Q: The target is acylphosphatase from Enorma: MNIFELMRGADERDSGERRSPLEHELIQNLQQRLSTEDAKQALHYHLLFTGRVQGVGFRWTCLSSAEKLGLTGWVRNLRDGSVSMDVQGTPAQLIKHLDSMHATYDRMGCRMWLEESRDLPPREGASGFQVRY

The starting binder is an antibody Fv: VH: EVQLVQSGAEVKKPGESLKISCKGSGYNFAASNIGWVRQMPGKGLEWMGIILIEDSSTRYSPSFQGQVTISADKSITTAYLQWSSLKASDTAMYYCARLVTKGKPFKDHWGQGTLVTVSS VL: DIVMTQTPLSSPVTLGQPASISCRSSQSVERPEGLNFLYWLQQRPGQPPRLLIYEASTRASGVPDRFSGSGAGTDFTLKISRVEAEDVGVYYCMQKEGFTYTFGGGTKVEIK

Where do they meet?

A: Mainly on the target's strands and adjoining loops, where H46, T50 and W113 lie among charged residues such as R76, D80, R111, E116 and R118. The structures and the changes in binding all come from computer predictions, not measurements. Binder residues are marked heavy or light and numbered sequentially along each chain, without an antibody numbering scheme.

Q: What does the first trial, light E33P in CDR-L1, do?

A: It ties in silico with the start, which remains the reference, meaning the best design so far. Proline gives up a salt bridge with target R132 but also removes a negative charge near target D86, so the effects may cancel.

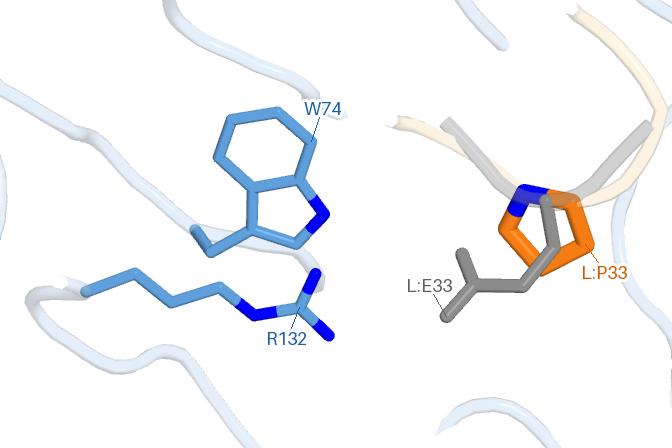
Light E33P near target W74 and R132, with the old side chain gray, the new one orange and target residues blue. Throughout, dashed lines are the polar contacts of just the one model drawn; the description keeps to bonds found in a majority of the models.

Q: And heavy D55Q with light Q27P and K96Y?

A: That underperforms badly in silico. In the reference, heavy D55 and light K96 form salt bridges with target R111 and E116 respectively, while light Q27 grazes target R79. Losing those bridges could hurt, but the variant cannot be placed reliably, and no single mutation can be blamed.

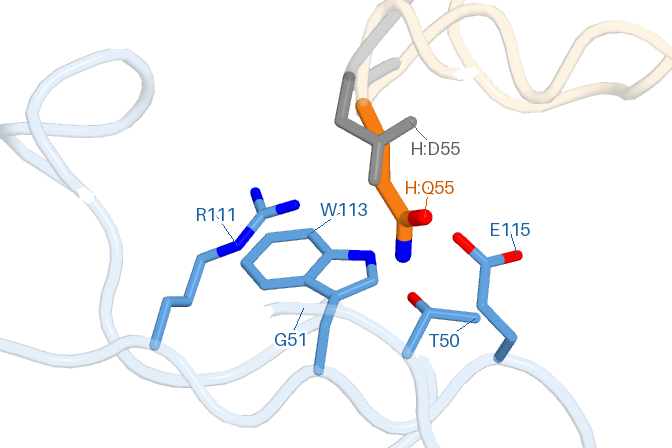
Heavy D55Q, laid onto the reference pose, near target R111, W113 and E115.

Q: What about light R31E in CDR-L1?

A: Predicted binding is about unchanged. Arginine sits near the like-charged target R76, whereas glutamate pairs with it, rests against target W74 and hydrogen-bonds to target S84. However, light E33 loses its bridge to target R132, perhaps offsetting the gain.

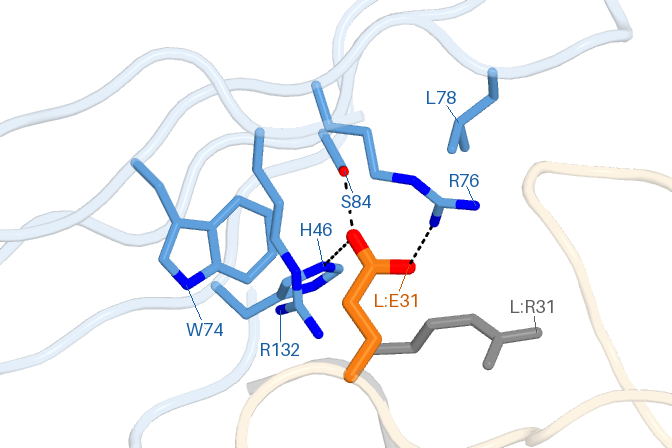
Light R31E with target W74, R76, S84 and R132.

Q: How do light Q27W, E33W and T100N fare together?

A: They underperform the reference by a wide margin in silico. Tryptophan cannot keep light E33's salt bridge, and the other two positions originally just brush target R79 and D80. The added bulk may fit poorly, but without a dependable structure the cause stays open.

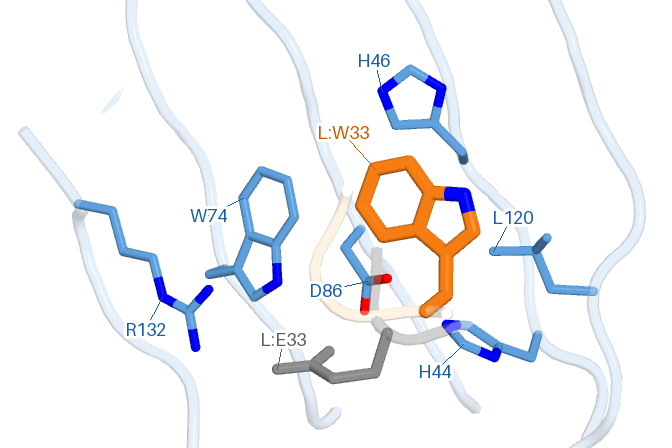
Light E33W among target H46, W74, D86 and R132.

Q: What happens with heavy E54H in CDR-H2?

A: It far outperforms the start in silico and becomes the reference. Both side chains lie against target W113, but histidine adds hydrogen bonds to target R111 and E115. Its ring can both donate and accept such bonds, which probably suits this patch of mixed charge better than an acid near E115.

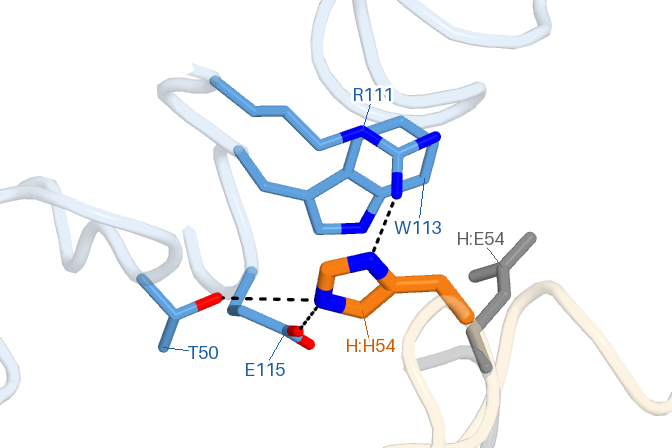
Heavy E54H with target T50, R111, W113 and E115.

Q: On that background, what does light E97N in CDR-L3 do?

A: It underperforms in silico and is dropped. Glutamate skims target R76, L78 and D80, while asparagine skims only the latter two, and heavy H54 loses its bond to target R111. A negative charge may be useful near target R76 and R79.

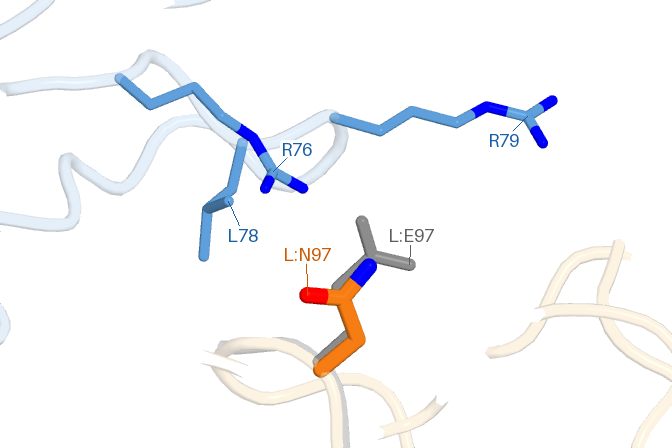
Light E97N beside target R76, L78 and R79.

Q: And heavy T101I with light R31F and L35F?

A: The trio comes out level in silico, so the reference stays. Heavy I101 trades a hydrogen bond to target E116 for a backbone bond with S117 and contact with R118. Light F31 replaces a like-charge pairing with packing against target W74 and R76, but light positions 32 and 35 lose touch with target H46. Gains and losses may balance.

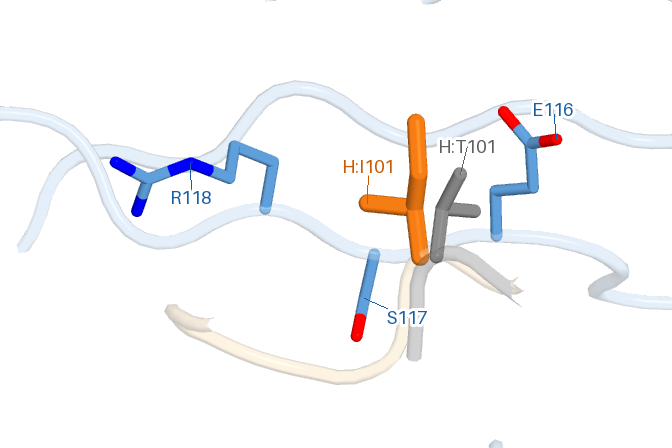
Heavy T101I alongside target E116, S117 and R118.

Q: What about heavy H54I?

A: In silico it underperforms severely, and histidine stays. No trustworthy arrangement of the complex emerges. Isoleucine's side chain cannot make histidine's hydrogen bonds to target R111 and E115, which suggests that a greasy group beside target W113 is not enough.

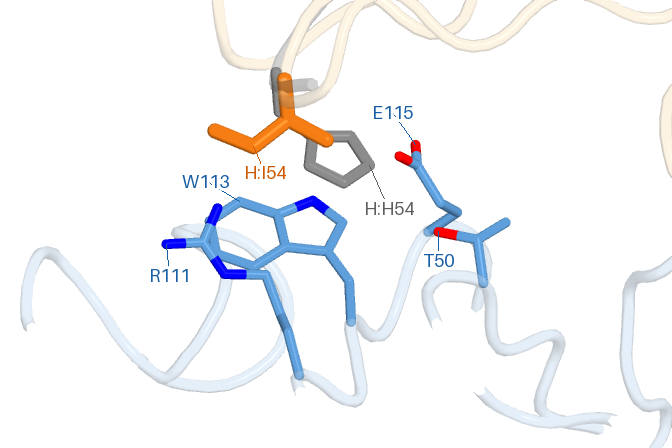
Heavy H54I with target R111, W113 and E115.

Q: How does heavy R59Y in CDR-H2 do?

A: It underperforms the reference in silico. Tyrosine still leans on target D80 but lacks arginine's hydrogen bond to that residue's backbone. Heavy H54 gains a bond to target W113, apparently without making up the difference.

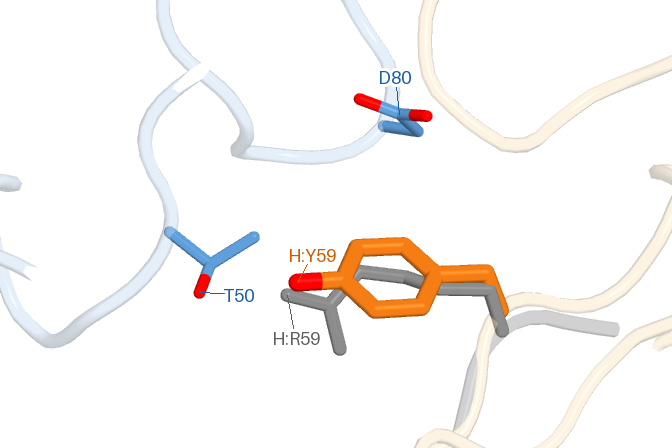
Heavy R59Y near target T50 and D80.

Q: And heavy R59S?

A: This one matches the reference in silico and is not kept. Serine also loses the backbone bond and hardly reaches target D80, while heavy H54 again bonds to target W113. The lost bond alone therefore seems not to explain tyrosine's result; its bulky ring may be the problem.

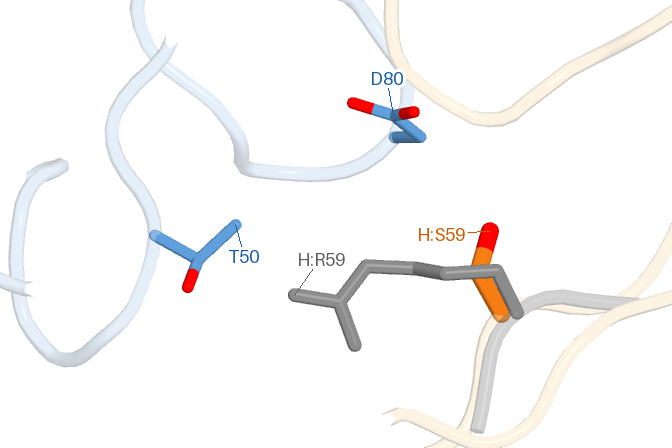
Heavy R59S near target T50 and D80.

Q: What comes of light F37K in CDR-L1?

A: The variant underperforms in silico. Phenylalanine sits against target H46, whereas lysine makes only glancing contact with H46 and E116. Light P32 also loses target L120, and heavy H54 its bond to target R111. An aromatic face probably suits H46 better than a flexible, charged chain.

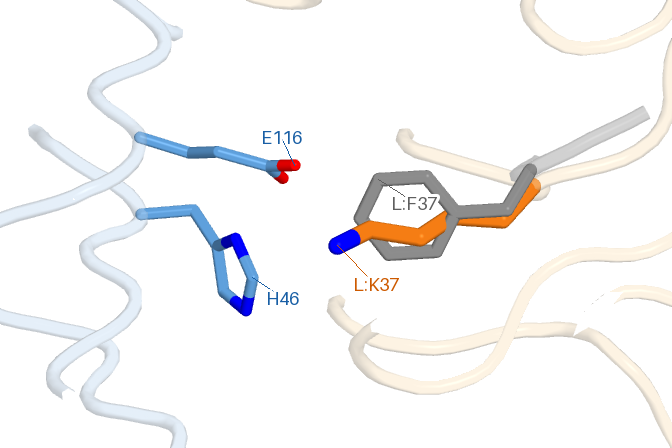
Light F37K with target H46 and E116.

Q: What about heavy T101V in CDR-H3?

A: It outperforms the reference in silico and takes its place. Swapping a hydroxyl for a methyl removes the hydrogen bond to target E116 but keeps the packing there, and a backbone-to-backbone bond forms with target S117. Valine favors extended backbones, which may help the loop pair with this strand. Isoleucine makes that bond too, but its companion mutations obscure its effect.

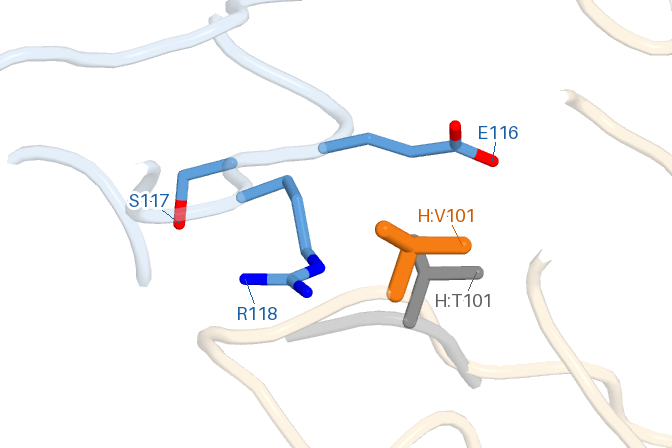
Heavy T101V alongside target E116, S117 and R118.

Q: How about heavy D55N with light E97D and F99A?

A: Together they underperform heavily in silico. Heavy position 55 merely shifts a faint contact from target R111 to G51. Light E97, which in this reference bridges to target R76 and R79, loses both links when shortened. Light A99 keeps its backbone bond to target D80 but gives up packing against L48, T50 and E115. The trial cannot separate these losses.

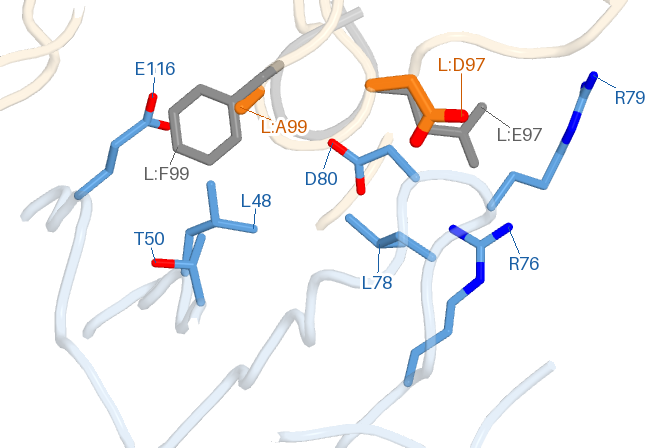
Light F99A and E97D with target L48, T50, R76, R79 and D80.

Q: And light R31D?

A: It makes no real difference in silico, and the reference stands. Aspartate removes the positive charge near target R76 and contacts W74, but the salt bridges from light D1 to target R79 and light E33 to target R132 disappear, possibly cancelling the benefit.

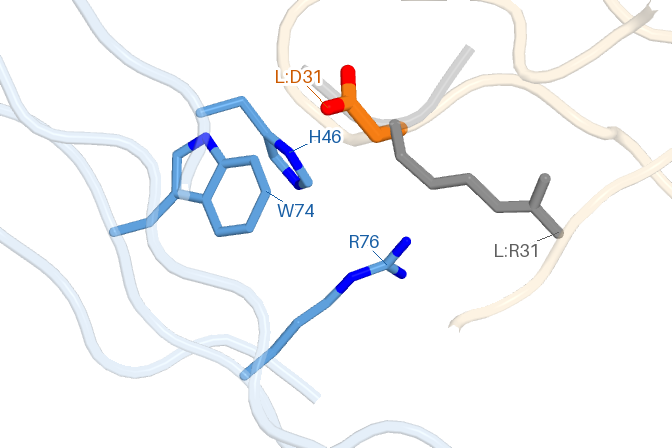
Light R31D near target H46, W74 and R76.

Q: What of heavy P105T with light R31D and F99V?

A: The combination outperforms in silico, and all three enter the reference. Heavy position 105 has no lasting target contact before or after, yet heavy K102 now meets target E25 and heavy G103 gains a backbone bond with target D119, so removing proline may let CDR-H3 settle differently. Light D31 again contacts target W74. Light V99 keeps the bond to target D80 while losing the same packing as alanine, so that packing seems dispensable here. Light R31D is neutral alone, but neither other mutation is isolated, so the credit belongs to the set.

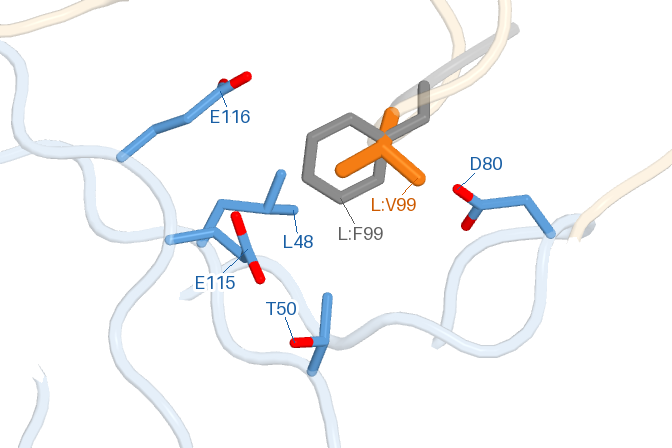
Light F99V with target L48, T50, D80 and E115.

Q: And light Q27D, D31Q and E33N?

A: They draw level with the reference in silico and are not carried forward. Light position 27 loses its hydrogen bond to target R79. Light Q31 leaves target W74 for H46 and bonds to R76, while light N33 exchanges a salt bridge with target R123 for hydrogen bonds to H46 and D86. One polar network seems to substitute for another.

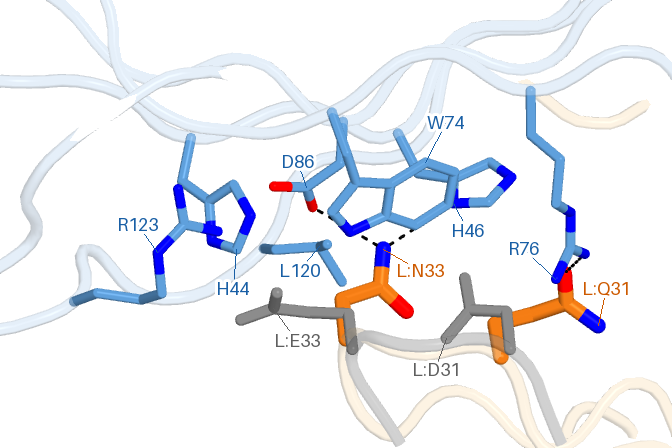
Light E33N and D31Q among target H46, W74, R76, D86 and R123.

Q: Which design is best overall?

A: The one with heavy E54H, T101V and P105T plus light R31D and F99V. It far outperforms the start in silico, and its interface is predicted with confidence. Its sequence is: VH: EVQLVQSGAEVKKPGESLKISCKGSGYNFAASNIGWVRQMPGKGLEWMGIILIHDSSTRYSPSFQGQVTISADKSITTAYLQWSSLKASDTAMYYCARLVVKGKTFKDHWGQGTLVTVSS VL: DIVMTQTPLSSPVTLGQPASISCRSSQSVEDPEGLNFLYWLQQRPGQPPRLLIYEASTRASGVPDRFSGSGAGTDFTLKISRVEAEDVGVYYCMQKEGVTYTFGGGTKVEIK

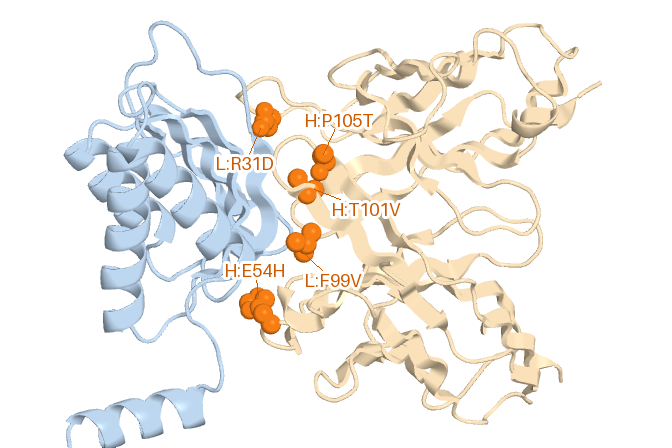
The whole final complex, with the target pale blue, the binder pale orange and side chains that differ from the start as orange spheres.

Q: What does this target want from a binder?

A: The predictions most clearly favor histidine at heavy 54, resting on target W113 and hydrogen-bonding around R111. They also favor valine at heavy 101, in a CDR-H3 whose backbone pairs with target S117 and D119, an aromatic ring at light 37 against target H46, and glutamate at light 97 near target R79. The best design retains salt bridges from light K96 to target E116 and light E55 to target R118, though neither is tested alone.

There is more freedom at light 31 and 33, and light 99 can be valine, at least alongside its companion mutations. Heavy 59 accepts arginine or serine. For predicted binding, avoid isoleucine or glutamate at heavy 54, tyrosine at heavy 59, lysine at light 37 and asparagine at light 97.